Mutational analysis of a nanobody against an archaeal acylphosphatase

An alanine at the start of a helix, directly after a run of glycines, marks the site studied here. Its neighborhood offers small side chains and exposed backbone, with a leucine and several charged residues nearby. The target is the acylphosphatase of a Candidatus Woesearchaeota archaeon, and the binder is a nanobody. All structures and outcomes are computed predictions, and no affinity has been measured.

Target sequence: MKTEKTVKILVKGKVQGVFFRANVRKKALELGLVGYAKNLENGDVEVVAQGGGAAILALEDFIRSSPGASAVEEMSRMEHAGAFSSFDAY

Starting nanobody: QVQLQESGGGLVQAGGSLRLSCAASGNISSLNLMGWYRQAPGKEREFVAAILRNGKTFYADSVKGRFTISRDNAKNTVYLQMNSLKPEDTAVYYCASVAKDYWGQGTQVTVSS

Predicted structure:
Amino acid sequence: MKTEKTVKILVKGKVQGVFFRANVRKKALELGLVGYAKNLENGDVEVVAQGGGAAILALEDFIRSSPGASAVEEMSRMEHAGAFSSFDAY
Amino acid sequence: QVQLQESGGGLVQAGGSLRLSCAASGNISSLNLMGWYRQAPGKEREFVAAILRNGKTFYADSVKGRFTISRDNAKNTVYLQMNSLKPEDTAVYYCASVAKDYWGQGTQVTVSS
Repeated sequence: MKTEKTVKILVKGKVQGVFFRANVRKKALELGLVGYAKNLENGDVEVVAQGGGAAILALEDFIRSSPGASAVEEMSRMEHAGAFSSFDAY
Repeated sequence: QVQLQESGGGLVQAGGSLRLSCAASGNISSLNLMGWYRQAPGKEREFVAAILRNGKTFYADSVKGRFTISRDNAKNTVYLQMNSLKPEDTAVYYCASVAKDYWGQGTQVTVSS
């Protein structure tokens, strides 16, 4: 049974300039998710992920682990909407 | 369509070990990325570990070095070996087909201090 969700995750901390978006994109593709990871002007990263709930939980755990050289200080999650065919980094 | 059945949960003292099993049946293409999740009372369900059919594994930081996920593709069975158990590992553990979002009913693990 396919259950599709879309979430937006706002990630605060040392998350720009440390390959964070690239690491998130790679993990998301491994998990079968679509969406994007985007640098915001205030230094945060916006992650939108669309797919199954189990995959989204795994991506959230990966982000919380501060992948690579990143240091994730806060995450906030909200329901989101949209249509995506890939997982992009901006 | 996939059915998943967990087994192997129980009561164990801190420092002990348990091995969970997840028997999977159904469409083999839905069994590529299999995972374990857990949910403690009053908490959100969280990721524990996942394994691809090719054997690549992923772990939550809280379980690295203590838990090992493995699979037997011939039996369509996924295992979670849990060593050095702590009271904070107490939860219902769920098997999942990660990309397809199929879930088992869960098996209770209780770690006493």

Numbering is sequential along each chain, without an antibody scheme. Residues belong to the binder unless assigned to the target. Each mutant is built on and compared with the template, the best design so far.

The alanine is target A54. In the starting model, D101 in CDR3 rests on target G52 and hydrogen-bonds to the backbone of target G53 and A54. Framework Y37 also bonds to the target A54 backbone, while V98 and W103 lie against that residue. Framework R45 and F47 meet the same helix farther along. On a second helix, L33 contacts target L31 and K56 forms a salt bridge with target E30.

The V98R and D101T mutant, altered in CDR3, is expected to bind far more weakly, and the model cannot place it reliably. Arginine puts a long, charged chain where valine covers target A54 and A55, and threonine may not reach the backbone as aspartate does. Either could be responsible.

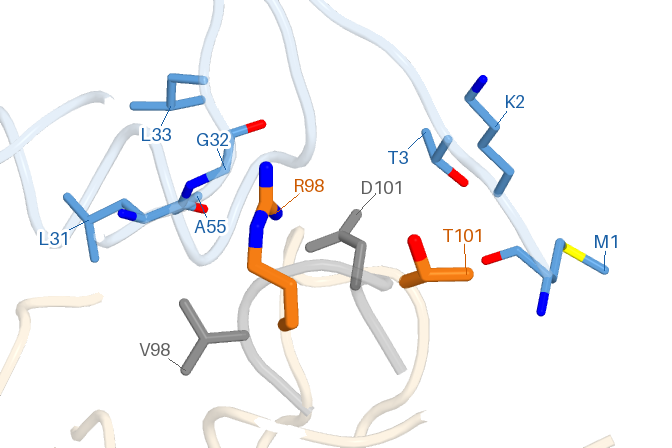
V98R and D101T overlaid on the template pose near target L31 and A55, with old side chains gray, new ones orange and target residues blue. The close-ups each come from a single predicted structure, whose polar contacts are dashed; only those that persist from model to model count as bonds in the text.

Computationally, the binder carrying D101Q and Y102I compares very unfavorably with the template and has no dependable pose. Y102 only grazes target M1, so suspicion falls on position 101. Glutamine can accept hydrogen bonds, but its extra length may spoil the geometry.

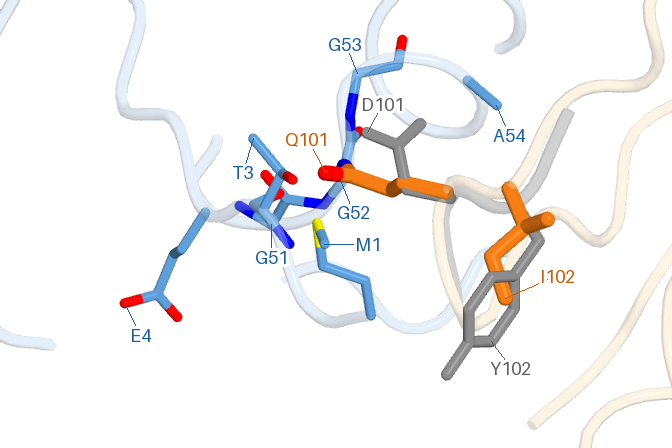
D101Q and Y102I overlaid on the template pose near target M1, G53 and A54.

With D101S and Y102N, modelled binding drops sharply and the placement is again uncertain. Serine is polar but may be too short to replace the backbone bonds of D101.

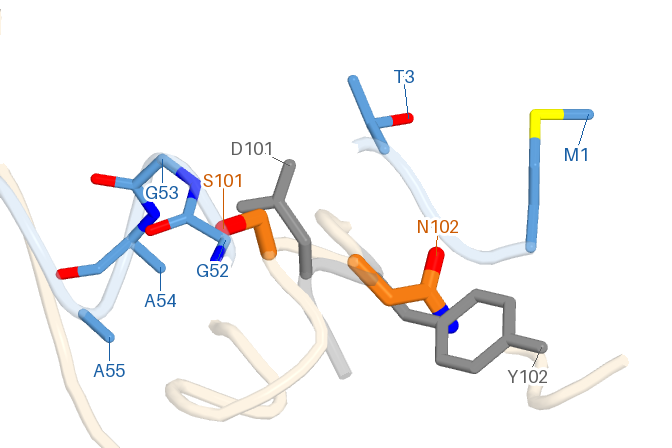
D101S and Y102N overlaid on the template pose near target M1, G53 and A54.

The F58Y, V98P and D101R mutant is predicted to bind much less tightly, with no reliable pose. F58 in CDR2 only brushes target K27 and E30, making the CDR3 mutations likelier causes. Proline constrains the loop, and arginine is a poor partner for the partial positive charge at the start of a helix.

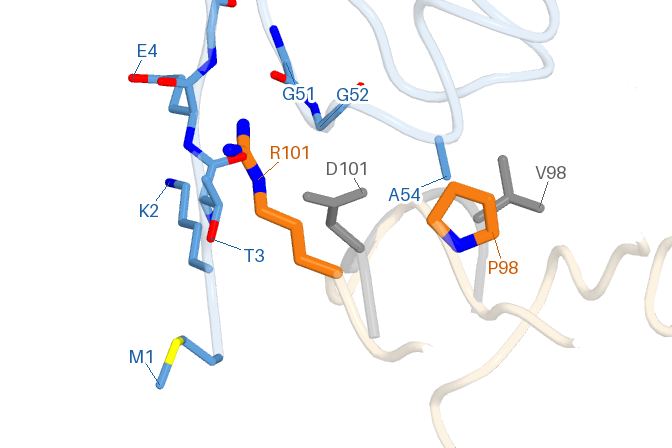
D101R and V98P overlaid on the template pose near target K2, G52 and A54.

F58N with D101S is expected to weaken binding greatly and yields no settled complex. Serine at 101 has now fared badly with different partners, which points toward the loss of aspartate without isolating it.

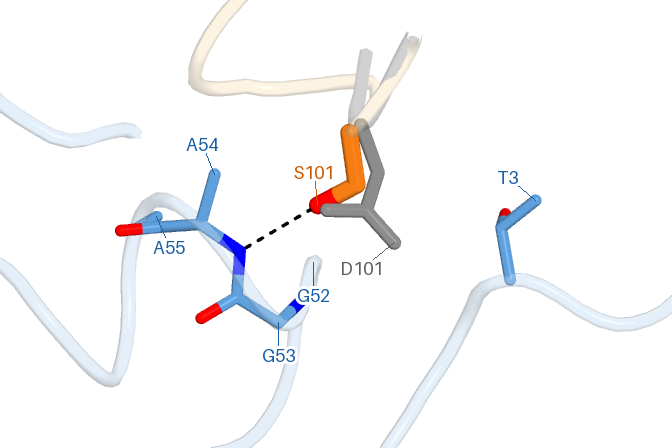
D101S near target G52, G53 and A54.

In the calculation, L33M with A96N compares very poorly with the template and cannot be placed with confidence, although D101 is retained. Methionine changes the shape of the CDR1 contact with target L31. Asparagine adds polar bulk to a CDR3 position that just reaches target A54 and may have little room to spare.

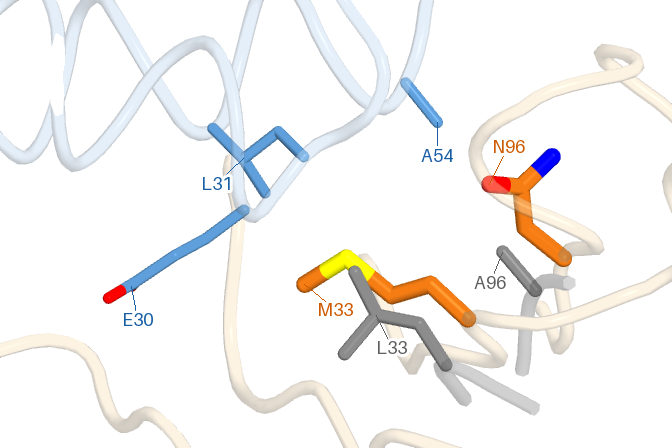
L33M and A96N near target E30, L31 and A54.

After L33P, Y59L and D101Y, modelled binding falls steeply and no pose is dependable. Y59 in CDR2 has only a glancing contact with target D61. Proline may distort CDR1, and a tyrosine ring seems ill suited to the backbone site that aspartate occupies.

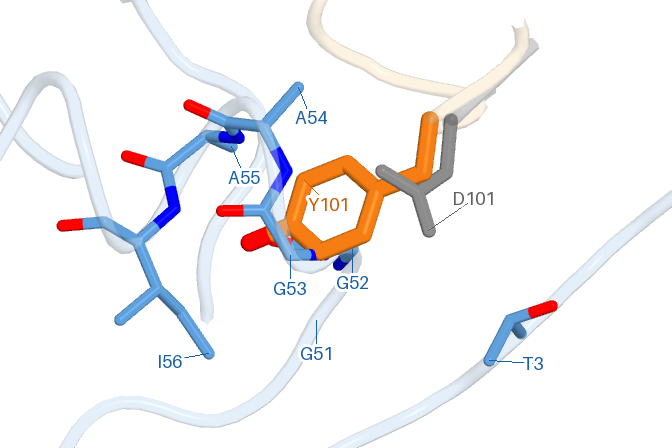
D101Y overlaid on the template pose near target G52, G53 and A54.

The N32G, Y59R and V98I mutant is predicted to bind more tightly and becomes the template. Position 32 in CDR1 makes no lasting target contact before or after, and R59 loses the marginal contact with target D61. I98 covers target A54 and A55 as valine does, with slightly more nonpolar surface. The contacts do not clearly explain the gain.

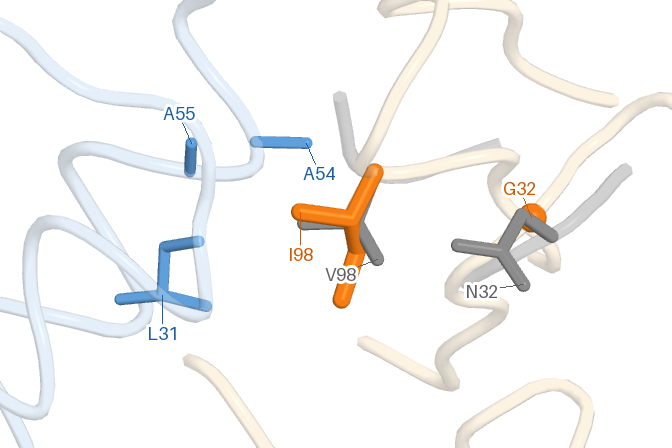
V98I and N32G near target L31, A54 and A55.

Together, L52Y, I98F and D101I are expected to weaken binding severely, leaving the pose undetermined. L52 in CDR2 lies against target E30 in the template. Phenylalanine may crowd the target alanines, and the isoleucine side chain at 101 cannot form hydrogen bonds.

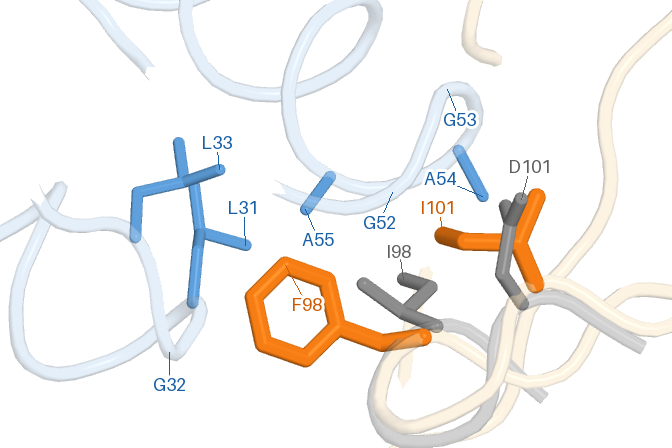
D101I and I98F overlaid on the template pose near target G53, A54 and A55.

Computationally, I98V with D101Y binds far worse than the template and lacks a trustworthy pose. Valine at 98 is compatible with the starting complex, so tyrosine at 101 is the more probable cause.

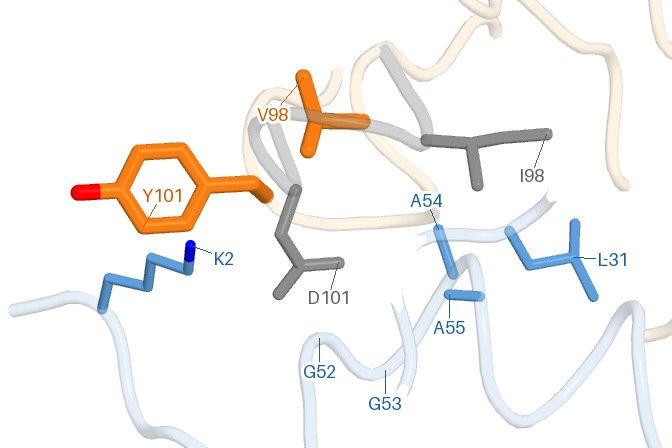
D101Y and I98V overlaid on the template pose near target G53, A54 and A55.

With K100Y and D101Y, modelled binding again declines sharply and the placement is unreliable. K100 in CDR3 scarcely reaches target K2. An aromatic ring there evidently does not make up for replacing the backbone-bonded aspartate.

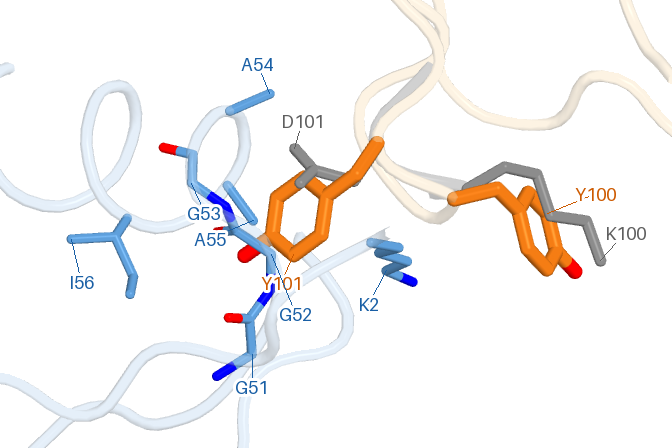
D101Y and K100Y overlaid on the template pose near target K2, G53 and A54.

The L52N, I98E and D101R mutant is predicted to bind much less tightly, in a different pose. Neither E98 nor R101 keeps a steady target contact, and N52 trades target E30 for a hydrogen bond to the backbone of target R64. The CDR3 mutations plausibly dislodge the loop from the start of the helix.

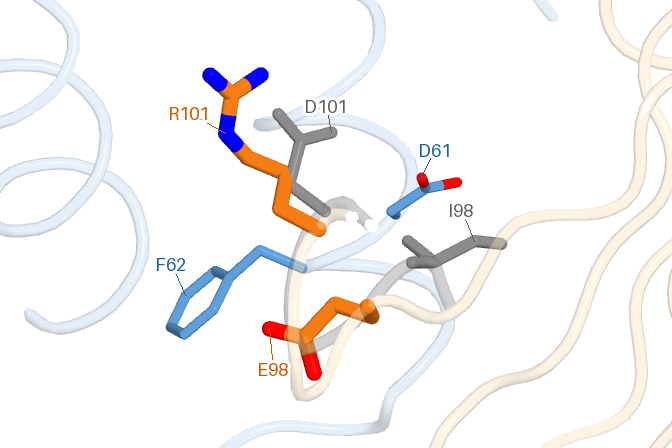
D101R and I98E near target D61 and F62, with the template overlaid on the mutant's pose.

L33I with L52N is expected to leave binding about unchanged, and the template stays. I33 only skims target E30 and L31, N52 loses the leucine's contact with target E30, and R45 leaves target L57. These contacts appear to contribute little in this template.

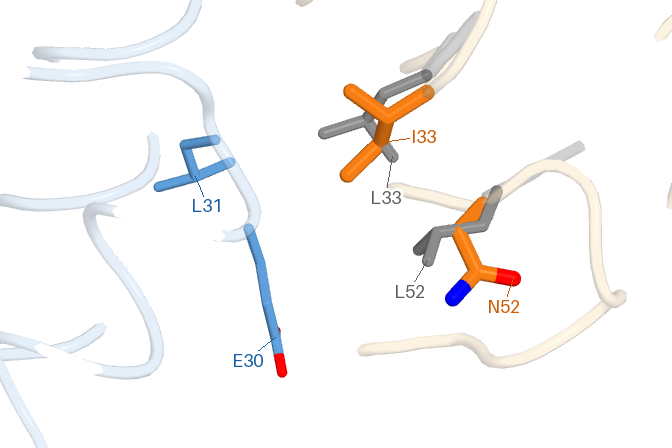
L33I and L52N near target E30 and L31.

In the calculation, L52F with I98V binds comparably to the template and is not adopted. F52 lies against target E30 as leucine does, and V98 still covers target A54 and A55. Unless the mutations offset each other, valine and isoleucine serve about equally at 98.

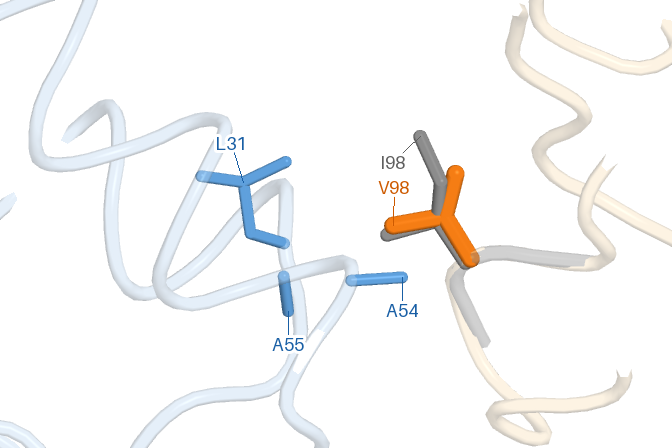
I98V near target L31, A54 and A55.

After L52Y and A99K, modelled binding rises, and both mutations enter the template. Y52 keeps the contact with target E30 and adds a hydrogen bond to it, which neither leucine nor phenylalanine can offer. K99 in CDR3 reaches target L31, probably through its aliphatic stem, where alanine has no steady contact. Either addition may outweigh the loss of the salt bridge between K56 and target E30.

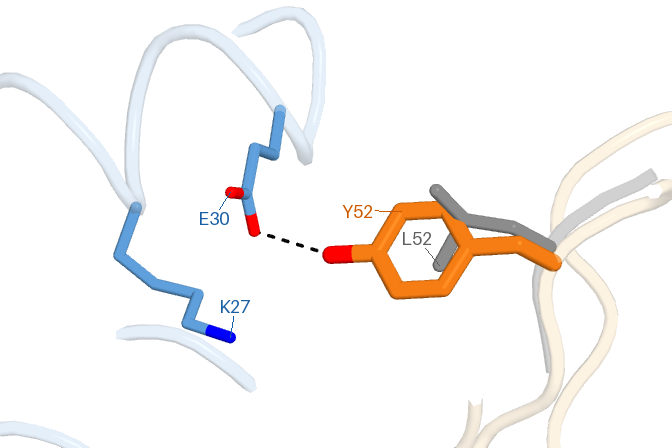
L52Y near target K27 and E30.

The F58D and D101N mutant is predicted to bind more tightly and becomes the template. D58 replaces the faint contacts of phenylalanine with a salt bridge to target K27. N101 preserves the contact with target G52 and the backbone bonds to target G53 and A54, suggesting that aspartate's length and shape matter more than its charge. K56 regains target E30 but sits near the like charge of target K27. Y52 no longer lies against target E30, yet hydrogen-bonds to both it and target K27. The new salt bridge is a plausible source of the gain, though neither mutation is tested separately.

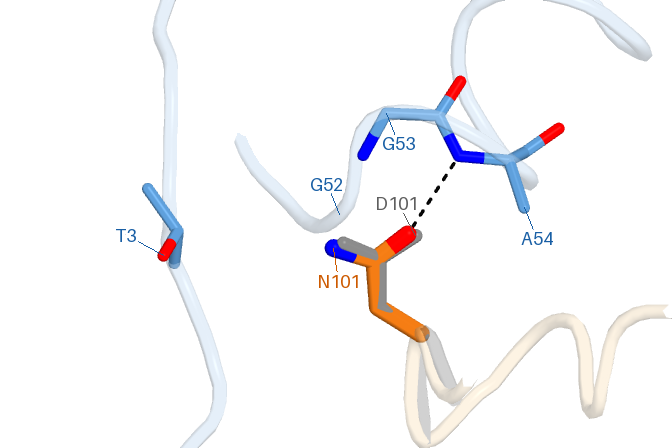
D101N near target T3, G52, G53 and A54.

K99R with Y102A is expected to have little effect on binding, and the template is kept. R99 exchanges the contact with target L31 for hydrogen bonds to the backbone of target L29 and E30, apparently an even trade. A102 gives up only a slight contact with target K2.

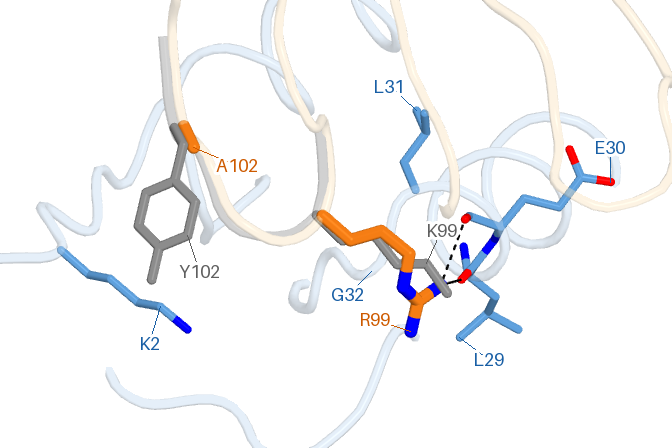
K99R and Y102A near target K2, L29, E30 and L31.

Computationally, the binder carrying the reversions Y52L and N101D compares very unfavorably with the template. D101 makes the same contacts as asparagine, whereas L52 loses the hydrogen bonds to target K27 and E30 and has no steady contact. K56 also moves away from target K27. The contacts implicate the loss of tyrosine, although a cost from the restored charge at 101 cannot be excluded.

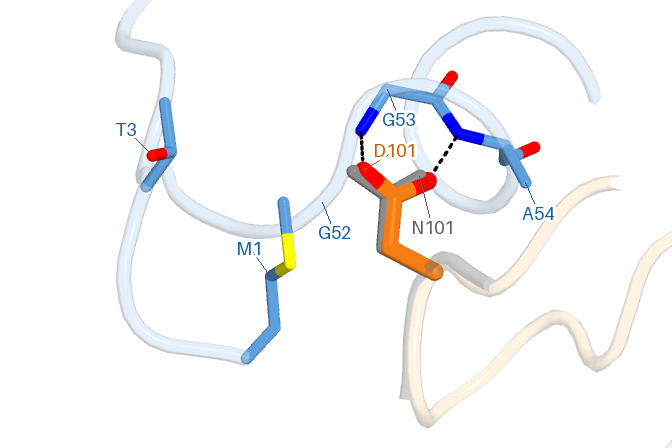
N101D near target T3, G52, G53 and A54.

With K56N, K99I and K100L, modelled binding drops heavily and no reliable pose emerges. Asparagine cannot keep the salt bridge to target E30, and isoleucine may fit target L31 less well than a flexible lysine. An earlier mutant improves while losing that bridge, so the CDR3 mutations or the combined loss of positive charge may matter more.

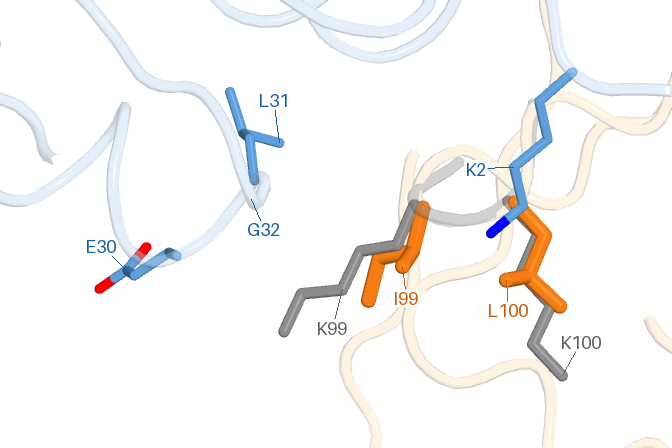
K99I and K100L overlaid on the template pose near target K2, E30 and L31.

The best design overall is the template established by F58D and D101N. It carries N32G, L52Y, F58D, Y59R, V98I, A99K and D101N, and is predicted to bind far better than the starting nanobody, with a confidently modelled interface.

Final nanobody: QVQLQESGGGLVQAGGSLRLSCAASGNISSLGLMGWYRQAPGKEREFVAAIYRNGKTDRADSVKGRFTISRDNAKNTVYLQMNSLKPEDTAVYYCASIKKNYWGQGTQVTVSS

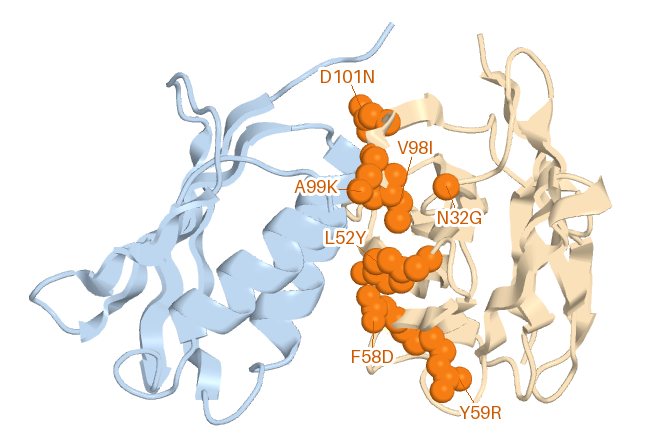
The final complex, with the target pale blue, the binder pale orange and side chains that differ from the start as orange spheres.

The predictions favor a binder anchored on the backbone of target G53 and A54 by asparagine or aspartate at 101. Every other residue tried there accompanies a large predicted loss, though always alongside other mutations. Valine or isoleucine at 98 suits target A54 and A55. The framework, which is not varied, completes this patch with Y37 and W103 at target A54, R45 at target L57, F47 at target A58 and D61, and a salt bridge from E44 to target R77.

At target K27 and E30, the predictions favor complementary polar groups: tyrosine at 52, aspartate at 58 and lysine at 56. Lysine or arginine suits position 99, and leucine or isoleucine at 33 is accepted beside target L31. The models argue against removing the tyrosine at 52 once this network is in place, or replacing the lysines at 56, 99 and 100 together. With less certainty, they also disfavor charged, aromatic or proline residues at 98, methionine or proline at 33, and asparagine at 96.